Target, the nucleoid-associated protein PA1533: MMKGGMAGLMKQAQQMQEKMQKMQEELANAEVTGQSGAGLVSVVMTGRHDVKRVSLDDSLMQEDKEILEDLIAAAVNDAVRKIEQNNQEKMSGFTSGMQLPPGFKMPF

Starting design, a 92-residue minibinder: SLKFLLQYAFILFLILFQLVYKLGQDEEADEEDAEELLPFLKKMYEDDFKKLEKPAKLSGLSEEDSKKVEKAAKFYYRILVSGVKIIKKRLS

This is the structural model for those sequences.
């Protein structure tokens, strides 16, 4: 066994594995707010896609039902996009600084 | 999501691949170093597999998509083991 060198790398790999698990749990529980209609509709959603709250501005109660349906859908989609953006930002932090063999590329 | 979990599996593969790469580049490495890395890779894969299964179910993935993540993880593990075995043969 390479003393210090390989053993240290093994420990570092295990620590990074633990960090990734912790990051996944944090992302799953994190809340985002999706919005539509310049904020007239807002949706609070977790990284697990649990919707915690849907908020409609009172002015929307006078609009056609189809308008409300469209704005709610848009707010949900906005929340999903924000979740994906957060996931990608955190994921890229783990790939930053990695030493890869020549010609090796990330699939994402 | 499926994309996120496939990326998660690949990043864990890269972390372990660095170990295999360093083993192959280390002029002082011997056969015993390769023998020690094999059970470590197995343990890390088994821990990752269990952890990936749990996040997949929590993310609401279908059983079909969960199997895609599992297949990717198994494929990555086999690549790592094959690499160590090739290096071990060179060192013997």
């Amino acid at each position: 066994m390479m003393k210090g060198g390989m053993a240290g790398l093994m420990k570092q790999a295990q620590q990074m594995q633990e960090k990734m698990q912790k990051m996944q749990e944090e992302l799953a529980n994190a809340e985002v707010t999706g919005q539509s209609g310049a904020g007239l509709v807002s949706v609070v959603m977790t990284g697990r896609h649990d919707v915690k709250r849907v908020s409609l501005d009172d002015s929307l109660m006078q609009e056609d039902k189809e308008i409300l349906e469209d704005l709610i859908a848009a707010a949900v989609n906005d929340a999903v996009r924000k979740i994906e953006q957060n996931n990608q930002e955190k994921m890229s932090g783990f790939t930053s600084g990695m030493q890869l063999p020549p010609g090796f590329k990330m699939p994402f | 999501s499926l994309k996120f979990l496939l990326q998660y599996a690949f990043i864990l593969f890269l972390i372990l691949f660095q170990l295999v790469y360093k083993l192959g580049q280390d002029e002082e490495a011997d056969e015993e170093d390769a023998e020690e890395l094999l059970p470590f890779l197995k343990k890390m894969y088994e821990d990752d597999f269990k952890k990936l299964e749990k996040p997949a179910k929590l993310s609401g993935l279908s059983e079909e998509d969960s199997k895609k993540v599992e297949k990717a993880a198994k494929f990555y593990y086999r690549i790592l083991v094959s690499g160590v075995k090739i290096i071990k043969k060179r060192l013997s």

The site was largely nonpolar and rich in methionine. Binder helix 1 lay against two helical stretches of the target, M6 to L27 and E84 to T95, and against its loop from M98 to F108. Binder helix 2 ran alongside, meeting target M10 and a row of glutamines: Q14, Q17, Q21 and Q24.

All structures and outcomes came from comparing computed models, and none was measured. Each mutant was made from, and judged against, the best design so far, called the template.

## Mutant 1: F10N, D33L, E36F

With F10N, D33L and E36F, predicted affinity was far lower than the template's. Binder F10 had rested against target F104, M106 and P107, whereas D33 and E36 had only grazed the target. A small polar amide plausibly suited that nonpolar loop poorly, but the mutant could not be placed reliably, and no single mutation could be blamed.

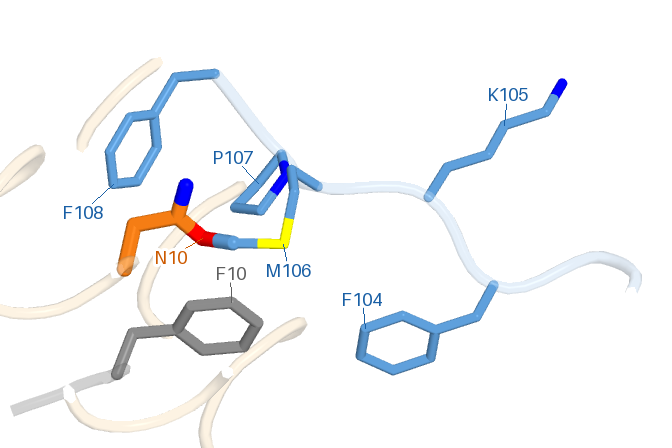
F10N beside target F104, M106 and P107, with the old side chain gray, the new one orange and target residues blue. Throughout, dashed lines are the polar contacts of just the one model drawn; the discussion ignores those that don't recur across predictions.

## Mutant 2: K3P, E36A, K51F

The K3P, E36A, K51F mutant paralleled the template in modelled binding. Proline at binder position 3 gave up the salt bridge to target E84. Meanwhile A36 met target M2, and F51 reached target Q24 as well as Q21. Either the salt bridge mattered little or the added packing offset its loss. The template was kept.

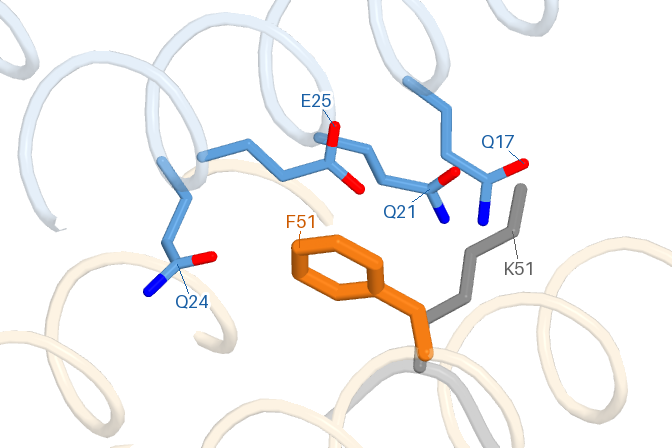
K51F beside target Q21 and Q24.

## Mutant 3: Q7A, M44R

Predicted engagement of the target waned with Q7A and M44R. Binder A7 lost the hydrogen bond to target Q88 and scarcely reached M91 and F108. Binder M44 had lain across target A13, Q14 and Q17, with a backbone hydrogen bond to the last; arginine retained only Q14. Its charged tip may have been ill suited to this close packing.

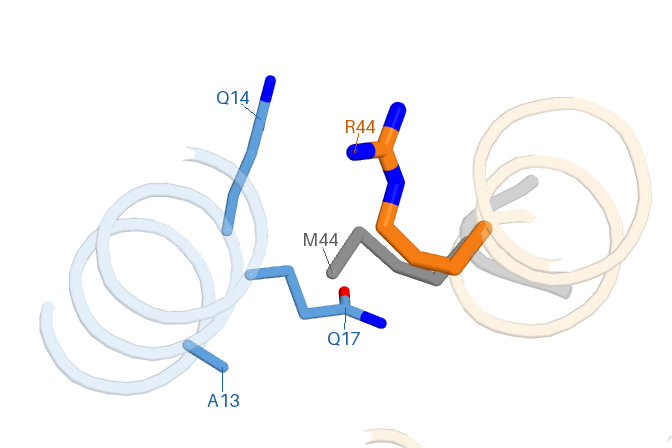
M44R beside target A13, Q14 and Q17.

## Mutant 4: Q7A, D48N

Q7A with D48N was predicted to leave binding about the same, and neither was retained. Alanine again gave up the bond to target Q88, while binder N48 preserved the aspartate's hydrogen bond to target Q17, which apparently needed no charge. The tolerance of Q7A here pointed to M44R as the likelier liability in mutant 3.

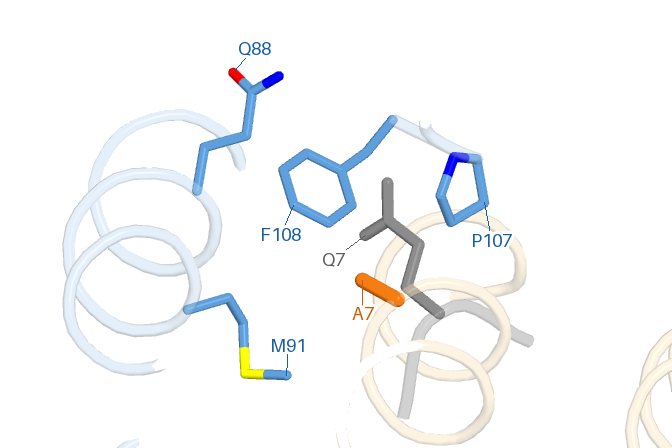
Q7A beside target Q88, M91 and F108.

## Mutant 5: K22R, K51F

The K22R, K51F mutant had a computed affinity similar to that of the template, which stayed in place. Binder R22 kept its charge and its contact with target L9, adding M6, and F51 again spanned target Q21 and Q24. Binder L23 and Y8, however, lost target M6 and Q24 respectively, so the new contacts may merely have replaced old ones.

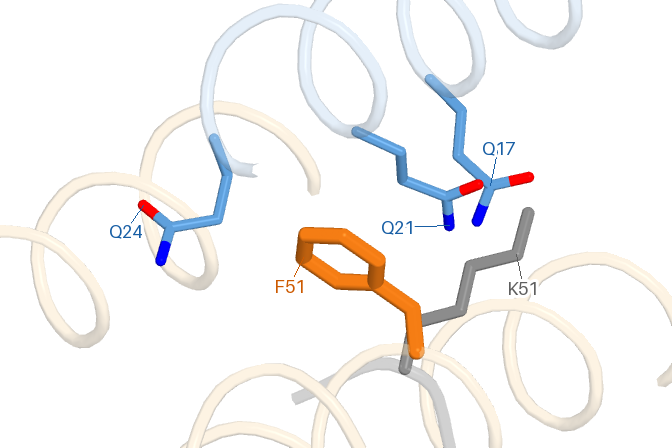
K51F beside target Q17, Q21 and Q24.

## Mutant 6: D30F, L37M

In predicted binding, the D30F, L37M mutant fell far short of the template. Binder D30 had occupied a loop with no lasting target contact, and L37 in helix 2 had leaned on target M10. The mutant yielded no dependable model of the complex, and the earlier contacts did not explain so large a loss.

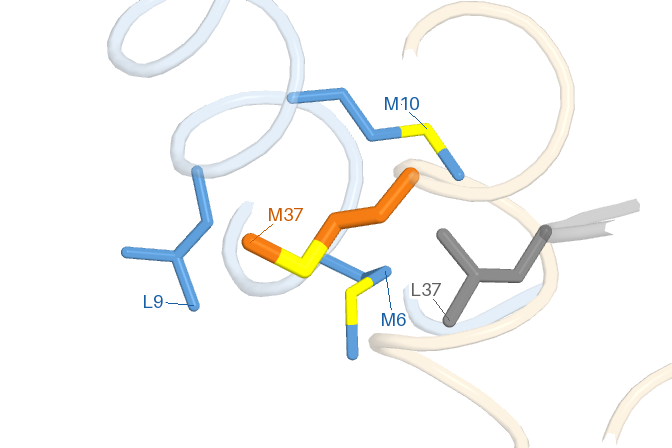
L37M laid onto the template's pose, beside target M6, L9 and M10.

## Mutant 7: L12R, L19Y, D26M

Modelled engagement weakened with L12R, L19Y and D26M. Binder R12 kept the leucine's contacts with target Q17 and M20 and added hydrogen bonds to Q17. Binder Y19 exchanged target M10 for Q12, and M26 met target M2 as the aspartate had. The new bonds perhaps failed to repay the cost of bringing a charge and a bulky ring into a nonpolar face.

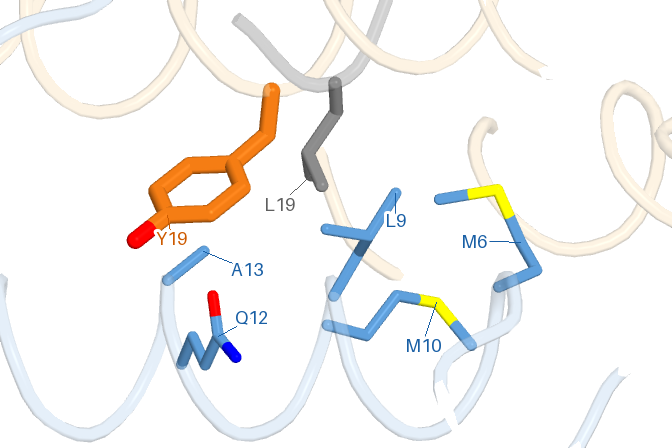
L19Y beside target L9, M10, Q12 and A13.

## Mutant 8: L14H

L14H alone was predicted to reduce binding. The leucine, midway along helix 1, had nestled among target M98, L100, F104 and M106, of which histidine kept only L100. This hydrophobic loop appeared to prefer an aliphatic side chain to a polar ring, which is harder to strip of water.

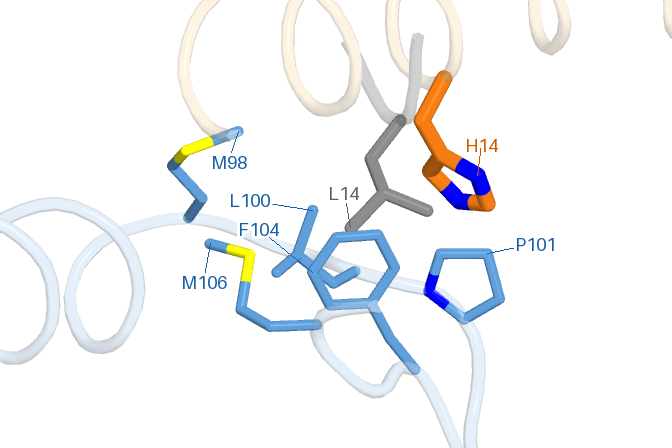
L14H among target M98, L100, F104 and M106.

## Mutant 9: F10L, L19V

With F10L and L19V, expected affinity was similar, and the template stood. Binder L10 still held the target loop, through F104, P107 and F108, while the shorter V19 only brushed target L9, M10 and A13, where leucine had packed. Read beside mutant 1, this suggested that position 10 needed hydrophobicity more than an aromatic ring.

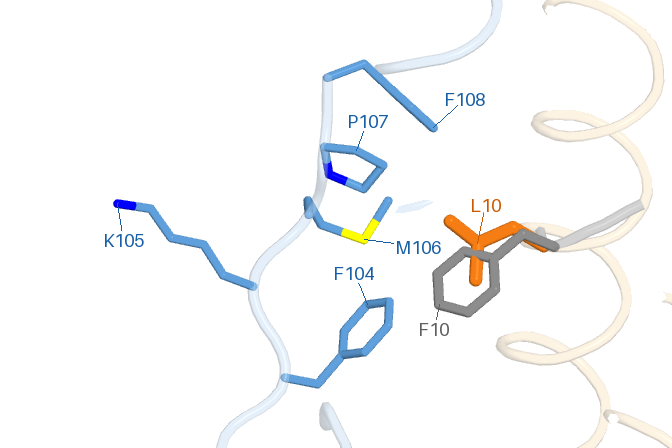
F10L beside target F104, P107 and F108.

## Mutant 10: K3S, I11Y, D33W

The K3S, I11Y, D33W mutant underperformed the template in computed binding. Binder S3 lost the salt bridge to target E84, W33 reached target M6, and Y11 exchanged target M20 for M106. Since mutant 2 had tolerated losing that bridge, suspicion fell on the larger side chains. Tyrosine may have fitted poorly where isoleucine had spanned target M20 and M91, although it was not tested alone.

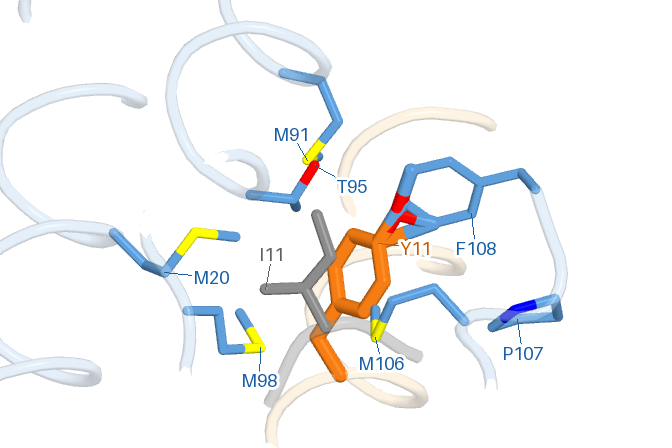
I11Y among target M20, M91, T95, M106 and F108.

## Mutant 11: Y8E, D47K, K51H

Predicted engagement intensified with Y8E, D47K and K51H, and this mutant became the template. Binder D47 had lacked a stable partner, but lysine formed a salt bridge with target E18. Binder E8 still touched target M20 and Q24, and H51 still touched target Q21. The charge reversal offered a plausible explanation, though its share could not be separated.

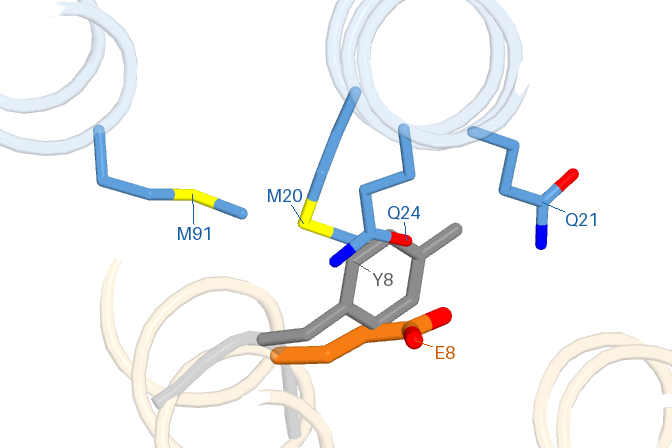
Y8E beside target M20 and Q24.

## Mutant 12: S59Y

The prediction for S59Y was reduced binding. The serine, in helix 2, had made no persistent contact, whereas tyrosine lay against target R48. Contacts also shifted along helix 1, where binder F13 lost target P101 and F104. The new contact did not explain the decline, though the distant shifts may have contributed.

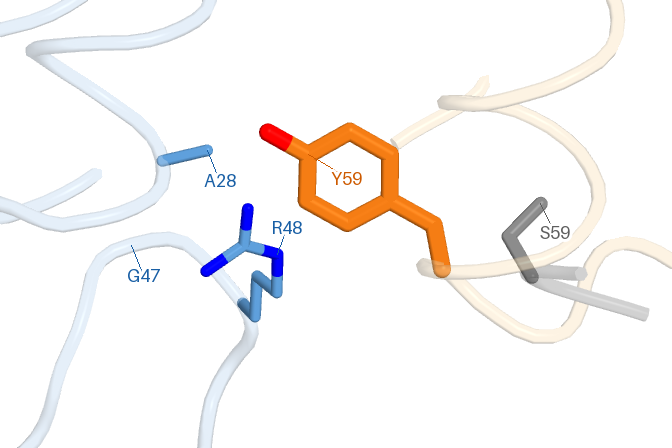
S59Y beside target A28, G47 and R48.

## Mutant 13: L12A, H51F

The L12A, H51F mutant was similar to the template in modelled affinity and was not carried forward. Binder A12 traded packing against target Q17 for a backbone hydrogen bond to it, and F51 added target Q24 to Q21. Position 12 seemed able to do without a large side chain, and phenylalanine at 51 again came with no net gain.

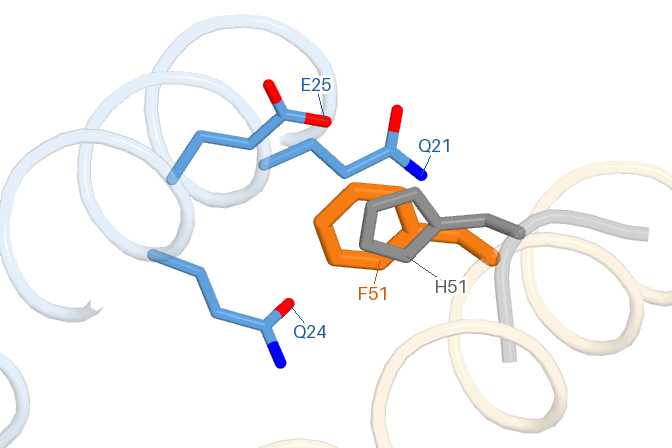
H51F beside target Q21, Q24 and E25.

## Mutant 14: F4M

Predicted binding of the F4M mutant matched the template's, and phenylalanine was kept. Near the start of helix 1, the ring had touched target Q24 and M91; methionine touched target L27 and N87 instead. The patch seemed broad enough to accept either nonpolar shape.

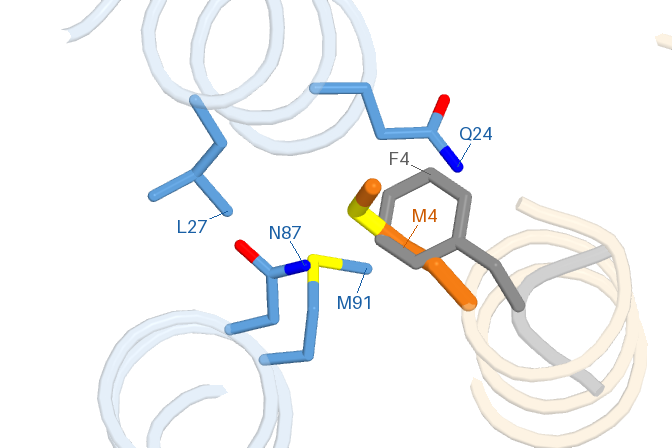
F4M among target Q24, L27, N87 and M91.

## Mutant 15: P55E, S59Y

Computed engagement strengthened with P55E and S59Y, and both entered the template. Binder P55 had by then no stable contact. Glutamate formed a salt bridge with target R48 and a hydrogen bond to target Q24, despite the like charge of target E25 nearby. Binder Y59 lay against target A28 and R48.

Because S59Y alone had been unfavorable, the gain appeared to depend on P55E, by itself or in partnership. The glutamate may have held the arginine in place for the ring, and removing proline may have steadied helix 2.

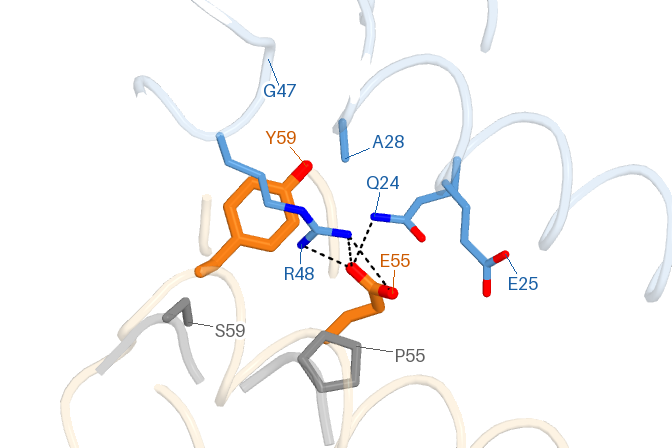
P55E and S59Y beside target Q24, E25, A28 and R48.

## Mutant 16: E8Y

E8Y was predicted to enhance binding, and the restored tyrosine joined the template. Glutamate had touched only target M20, whereas the ring covered M20, Q21 and Q24. The salt bridge from binder K3 to target E84 also returned. An aromatic face probably suited this uncharged surface better than a carboxylate, implying that mutant 11 had advanced despite Y8E.

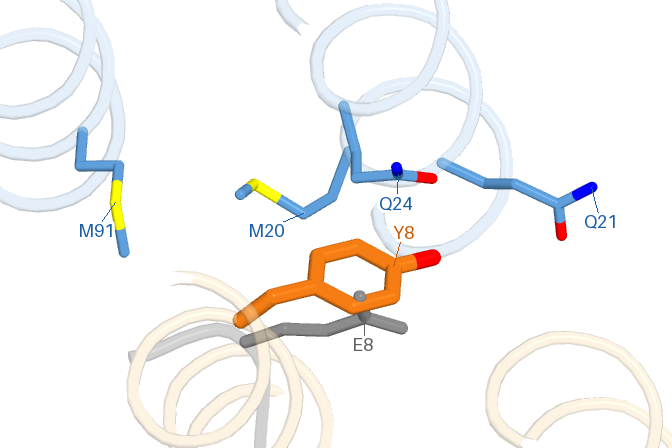
E8Y beside target M20, Q21 and Q24.

## Mutant 17: Y8E, H51F, L58G

With Y8E, H51F and L58G, predicted affinity was lower. Binder E8 lost target Q21, F51 lacked the hydrogen bond that histidine now made to target Q24, and G58 all but lost the leucine's contact with target R48. Y8E undid the preceding gain, but the other mutations may also have cost something, particularly as glycine tends to loosen helices.

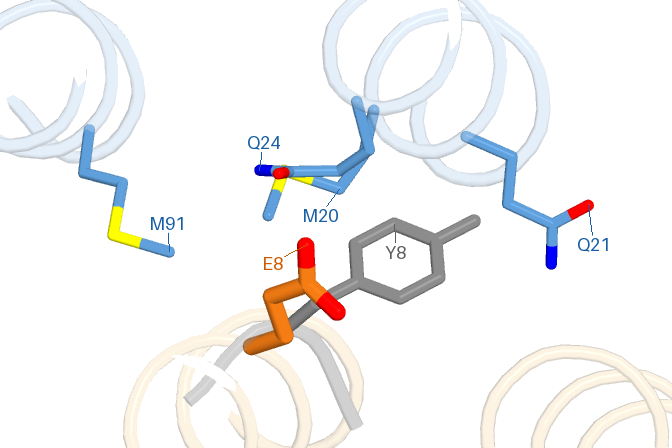
Y8E beside target M20, Q21 and Q24.

## What the target favored

The best design overall was mutant 16: SLKFLLQYAFILFLILFQLVYKLGQDEEADEEDAEELLPFLKKMYEKDFKHLEKEAKLYGLSEEDSKKVEKAAKFYYRILVSGVKIIKKRLS

It carried D47K, K51H, P55E and S59Y, all in helix 2. Its interface was modelled with confidence, and its predicted binding was far better than the starting design's.

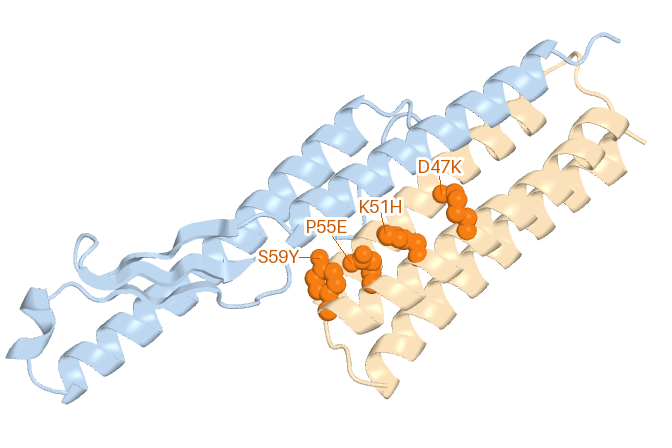
The final complex, with the target pale blue, the binder pale orange and side chains that differ from the start as orange spheres.

The predictions favored a nonpolar face on binder helix 1. The clearest preferences were for leucine at 14, against the target loop, and tyrosine at 8, over target M20, Q21 and Q24. Grouped mutations also supported a hydrophobic residue at 10 and isoleucine at 11, while position 4 accepted phenylalanine or methionine.

Along helix 2, they favored methionine at 44, followed by polar partners: hydrogen-bonding side chains at 48 and 51 for target Q17 and Q24, and glutamate at 55 for target R48, flanked by binder L58 and Y59. Lysine at 47 accompanied a gain, although its salt bridge was absent from the final model.

They disfavored histidine at 14, glutamate at 8, and tyrosine at 59 without glutamate at 55. Less certainly, they argued against a polar residue at 10, tyrosine at 11 or 19, arginine at 12 or 44, glycine at 58, and the pairing of D30F with L37M.